Mutating a nanobody against a mite fatty acid-binding protein-like target

The target was a fatty acid-binding protein-like protein from Dermatophagoides dust mites. Its site centred on β-strands that mix hydrophobic and charged side chains.

Target sequence: MWFSNLIDIENWKRRMVTITESNDSNQQQQQSKNDEQQQQNFEQHVVPDKFYGRYRLTTSDNFDAFLREIGVGFLARKLANLTRPHLEIVKEPNGYIAMKVEAPHKTLVNRFRINEYFNETRMDGKVCKSIVEFIPPNKFIQMQWDNGLEIKYIREFVDNKINVKSICNNIQSFRVYTRVE

Starting nanobody: QVQLVESGGGSVQAGGSLRLSCAASGKTSSIKIMGWFRQAPGKEREGVAALWPILRITYYADSVKGRFTVSLDNAKNTVYLQMNSLKPEDTALYYCAARRSAIILDSIFDGYDYWGQGTQVTVSA

Residues are numbered sequentially along each chain, not by an antibody scheme. All structures and binding outcomes here were predicted by a model rather than measured.

At the start, the binder's CDR2 lay against target Tyr117, Lys129 and Trp145. Its CDR3 covered target Ile131, Ile141 and Met143 and hydrogen-bonded to Glu133 and Lys152. Every mutation was made in the binder, on the running best, which changed only when predicted binding improved.

Ser101→Asn sharply reduced predicted binding. Serine in CDR3 had hydrogen-bonded to target Glu133, and the mutant could not be placed reliably. Asparagine can also donate a hydrogen bond, so the short reach of the hydroxyl may have mattered.

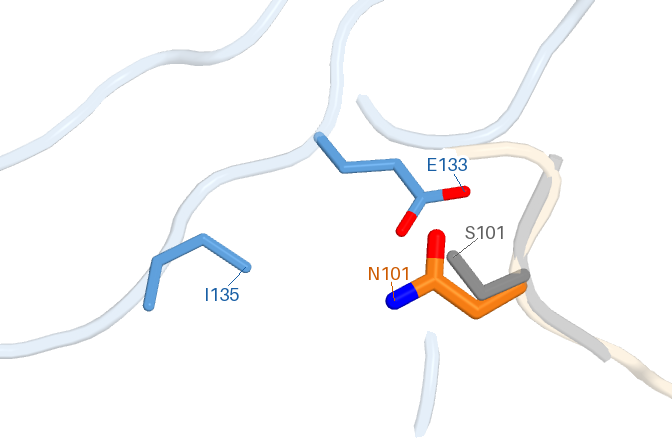
Ser101→Asn is overlaid on the earlier pose, with the old side chain gray, the new one orange, and target Glu133 and Ile135 blue. In every panel, a dashed line is a polar contact in that particular model; the text follows the consensus of the predictions, so the two can differ.

Tyr59→Phe was predicted to be very harmful. This CDR2 tyrosine had only grazed target Glu150, yet removing its hydroxyl left no dependable binding mode. A polar tip may suit that carboxylate, though so faint a contact hardly explains the loss.

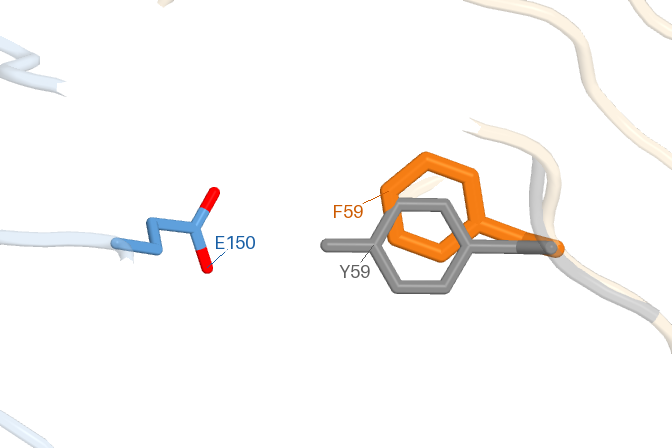
Tyr59→Phe is overlaid on the earlier pose beside target Glu150.

Pro53→Leu/Arg100→Gly/Ile103→Leu was expected to be a much weaker binder. Pro53 in CDR2 had made no lasting contact, while in CDR3 Arg100 had rested on target Phe42 and Ile103 on target Glu133, Ile141 and Met143. No convincing complex emerged, and the damage could not be assigned to any one mutation.

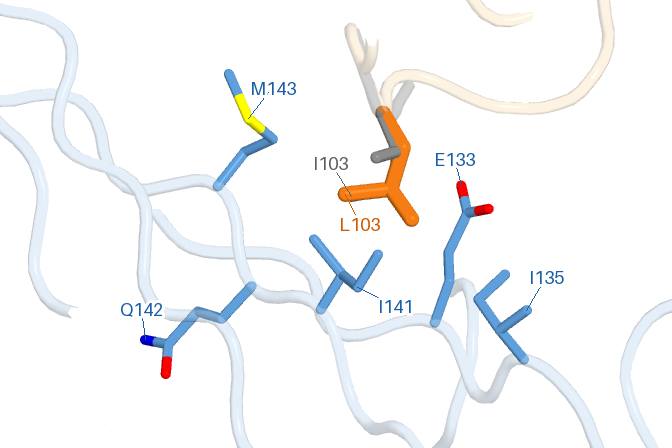
Ile103→Leu is overlaid on the earlier pose near target Glu133, Ile141 and Met143.

With Ser101→Lys, predicted binding was greatly reduced. Lysine might seem a natural partner for target Glu133, but replacing the serine that bonded to it left the binder's placement uncertain. Together with the asparagine result, this suggested that size and geometry counted for more than charge.

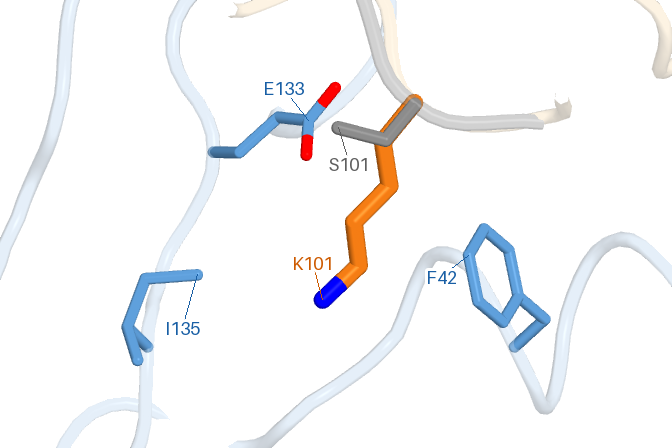
Ser101→Lys is overlaid on the earlier pose near target Phe42, Glu133 and Ile135.

Ala102→Pro was predicted to be severely harmful. Alanine had sat against target Ile131 and hydrogen-bonded through its backbone to target Glu133. Proline lacks an amide hydrogen and restricts the backbone, either of which could explain why no reliable pose was found.

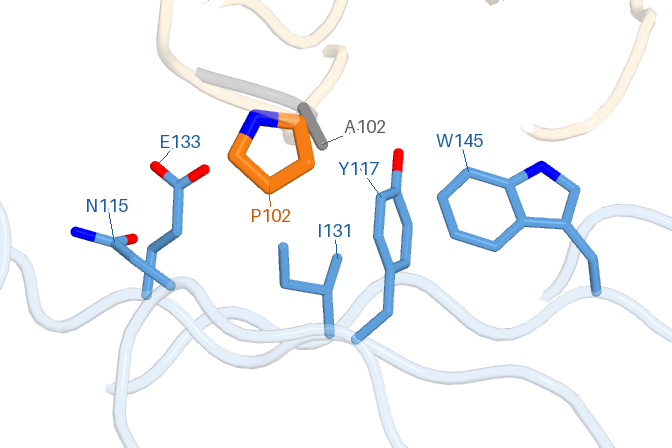
Ala102→Pro is overlaid on the earlier pose near target Ile131 and Glu133.

Arg100→Val left predicted binding essentially unchanged. The pose shifted, and arginine's contact with target Phe42 gave way to a light touch on target Glu133, so that packing appeared dispensable. The starting nanobody remained the running best.

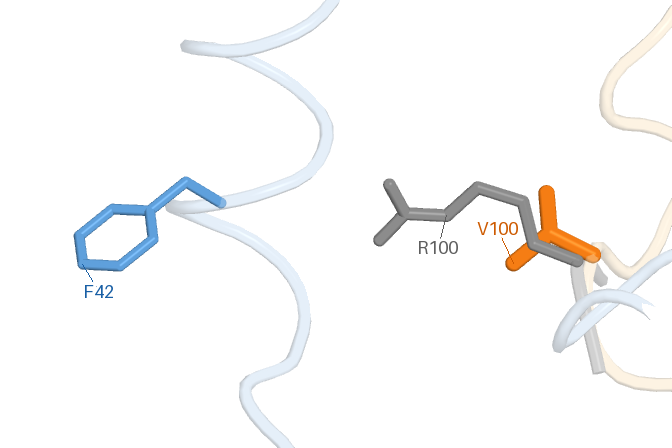
Arg100→Val is shown beside target Phe42.

Thr28→Tyr improved predicted binding and became the running best. Neither residue at this CDR1 position held a steady contact, but the binder moved and its Leu105 met target Ile9. The benefit may have been indirect, as local contacts did not explain it.

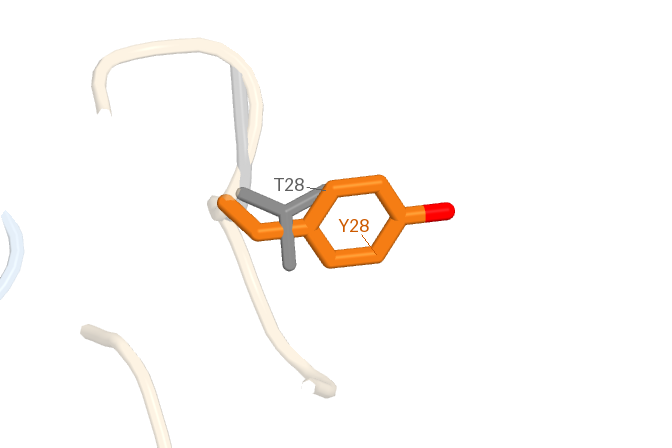
Thr28→Tyr is shown with the old binder overlaid on the new pose and no target residue close enough to draw.

Trp52→Phe was predicted to be helpful and was carried forward with Tyr28. In the running best, this CDR2 tryptophan had only brushed target Tyr117 and Trp145, whereas phenylalanine packed against Trp145. The pose shifted, binder Leu105 left target Ile9, and binder Tyr59 gained packing and a hydrogen bond with target Glu150. The smaller ring probably let CDR2 settle more closely.

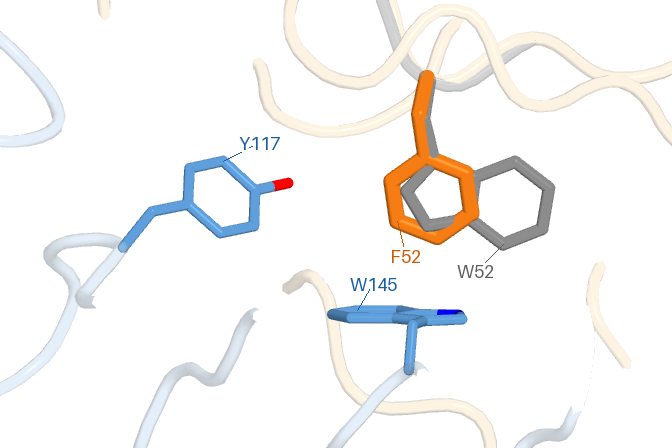
Trp52→Phe is shown near target Tyr117 and Trp145, with the old binder overlaid on the new pose.

Ile104→Pro was expected to give a far weaker binder. Proline kept isoleucine's contact with target Met143, but the backbone hydrogen bonds from binder positions 104 and 105 to target Lys152 disappeared. Binder Asn77 reached target Trp2 in the altered pose, apparently too little to offset the lost CDR3 backbone bonding.

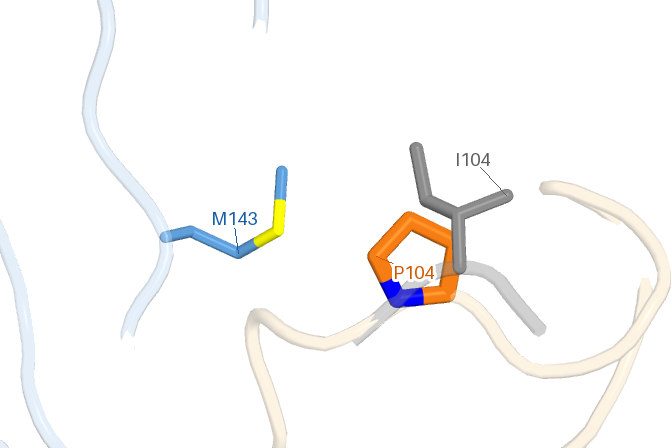
Ile104→Pro is shown near target Met143, with the old binder overlaid on the new pose.

Tyr28→Arg/Ser29→Met/Arg100→Gly reduced predicted binding. In the running best, binder Tyr28 now lay against target Met1 and Trp2 and hydrogen-bonded to the Met1 backbone. In the shifted complex, arginine lost these contacts, position 29 still had no steady partner, and Gly100 gave up target Phe42 while scarcely reaching Glu133. Either loss, or glycine's flexibility, could have contributed.

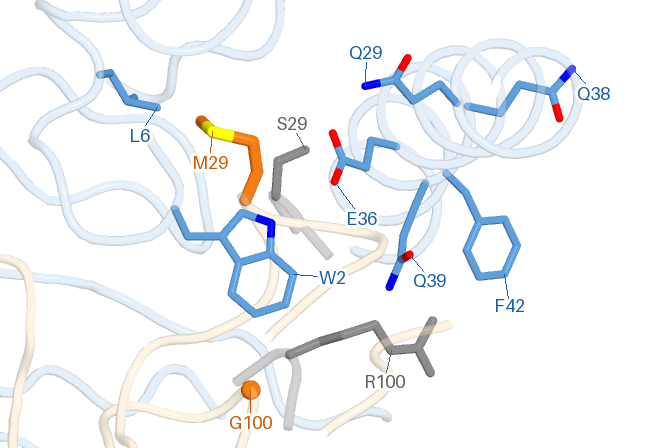
Arg100→Gly and Ser29→Met are shown with target residues including Trp2, Gln39 and Phe42.

Tyr28→Trp was predicted to be harmless, without a gain, and was not kept. The binder shifted, and tryptophan retained none of tyrosine's hold on target Met1 and Trp2. Those particular contacts therefore seemed inessential.

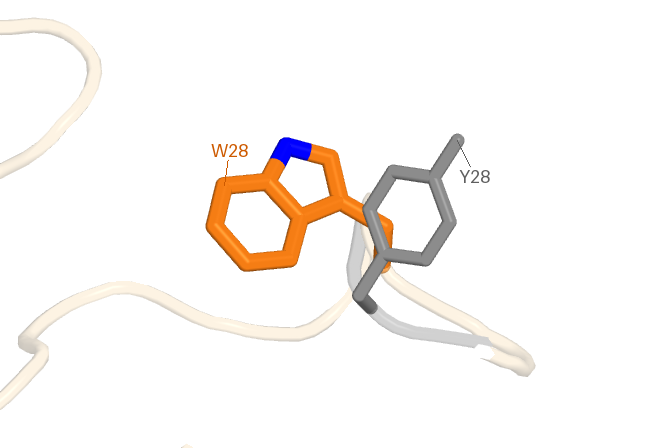
Tyr28→Trp is shown with the old binder overlaid on the new pose and no target residue within drawing range.

After Ile103→Leu, predicted binding was about the same, and isoleucine stayed. Leucine kept target Glu133 and Ile141 but traded Gln142 and Met143 for Ile135. As the pose moved, binder Asn77 met target Trp2 and binder Tyr59 lost its packing on target Glu150. This tolerance hinted that leucine alone had not sunk the earlier triple mutant, although the background differed.

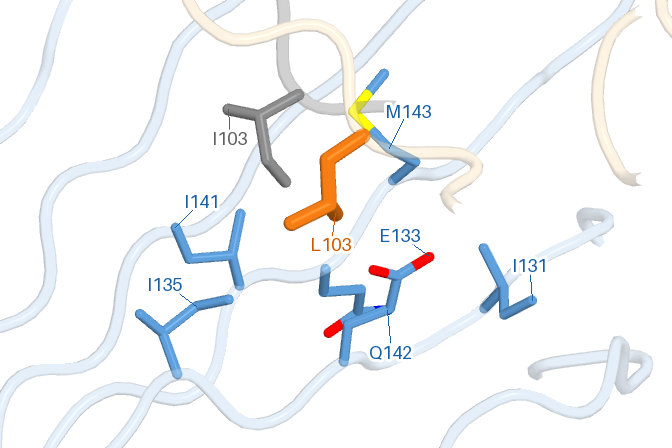
Ile103→Leu is shown among target Glu133, Ile135, Ile141 and Met143.

Ile103→Arg drastically reduced predicted binding. Isoleucine had nestled among target Glu133, Ile141, Gln142 and Met143, while arginine gave no trustworthy pose. Despite the nearby glutamate, this largely hydrophobic patch seemed to accept aliphatic side chains but not a long, charged one.

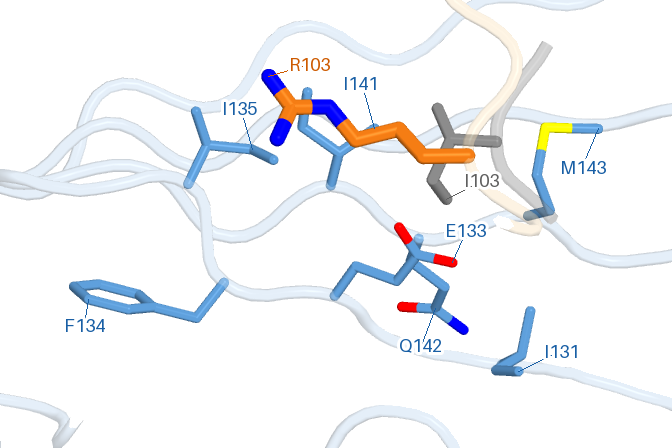
Ile103→Arg is overlaid on the earlier pose near target Glu133, Ile141 and Met143.

Ile31→Trp made no real difference to predicted binding and was dropped. This CDR1 isoleucine had only skimmed target Trp2, and tryptophan found no stable partner in the shifted pose. Extra bulk bought no extra packing.

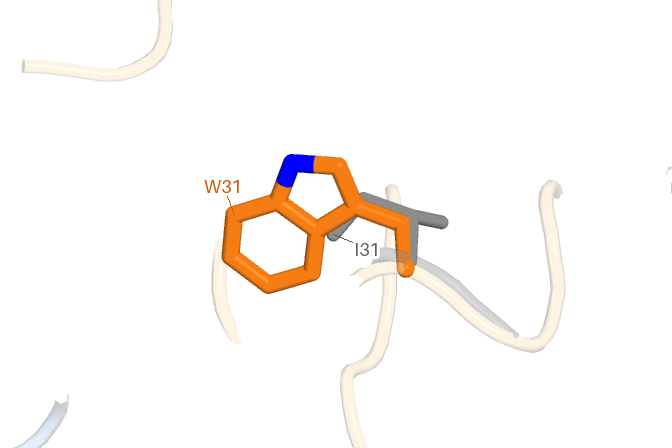
Ile31→Trp is shown with the old binder overlaid on the new pose and no target residue near enough to draw.

Tyr28→Met/Ser29→Val/Arg56→Gly was expected to be a stronger binder and became the running best. With the pose shifted, Met28 packed against target Met1 and Trp2 without tyrosine's hydrogen bond, and Val29 lightly touched both, where serine had made no steady contact. Gly56 in CDR2 lost arginine's faint contact with target Ile9. A flexible, hydrophobic side chain in CDR1 may have suited the target's N-terminus, but none of these mutations was tested alone.

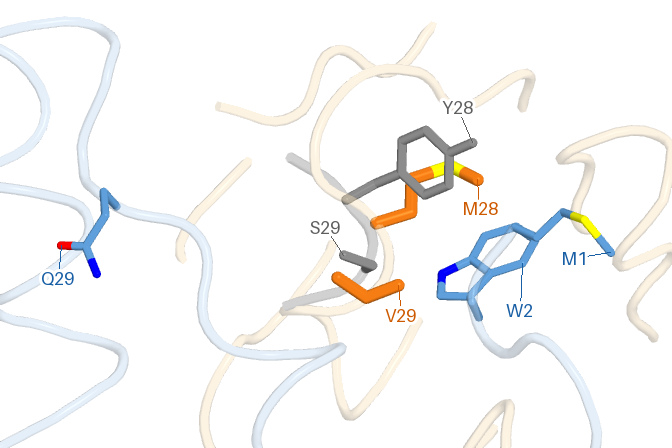
Tyr28→Met and Ser29→Val are shown with target Met1, Trp2 and Gln29.

The best design overall carried Thr28→Met/Ser29→Val/Trp52→Phe/Arg56→Gly. It had a confidently modelled interface and was expected to be a much stronger binder than the start.

Final nanobody: QVQLVESGGGSVQAGGSLRLSCAASGKMVSIKIMGWFRQAPGKEREGVAALFPILGITYYADSVKGRFTVSLDNAKNTVYLQMNSLKPEDTALYYCAARRSAIILDSIFDGYDYWGQGTQVTVSA

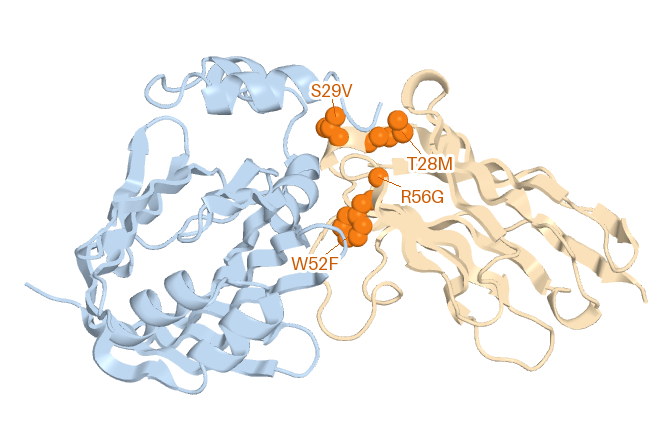
The whole final complex is shown with the target pale blue, the binder pale orange and the mutated side chains as orange spheres.

For this target, the predictions favored a CDR3 with a small hydroxyl side chain at 101 for target Glu133 and isoleucine or leucine at 103 for the patch around target Ile141. Its backbone had to stay able to bond from 102 to target Glu133, and from 104 and 105 to target Lys152. In CDR2 they favored phenylalanine over tryptophan at 52, aliphatic residues at 54, 55 and 57 over target Tyr117 and Trp145, and tyrosine at 59 facing target Glu150.

The favored design also surrounded target Trp2 with nonpolar CDR and framework residues, including Met28, Ile31, Met34, Pro53, Leu72 and Val79, while binder Asn74 and Asn77 hydrogen-bonded to the target's N-terminal backbone. Binder positions 28, 31 and 100 tolerated some change. The predictions argued against proline at 102 or 104, asparagine or lysine at 101, arginine at 103, and removing the hydroxyl at 59.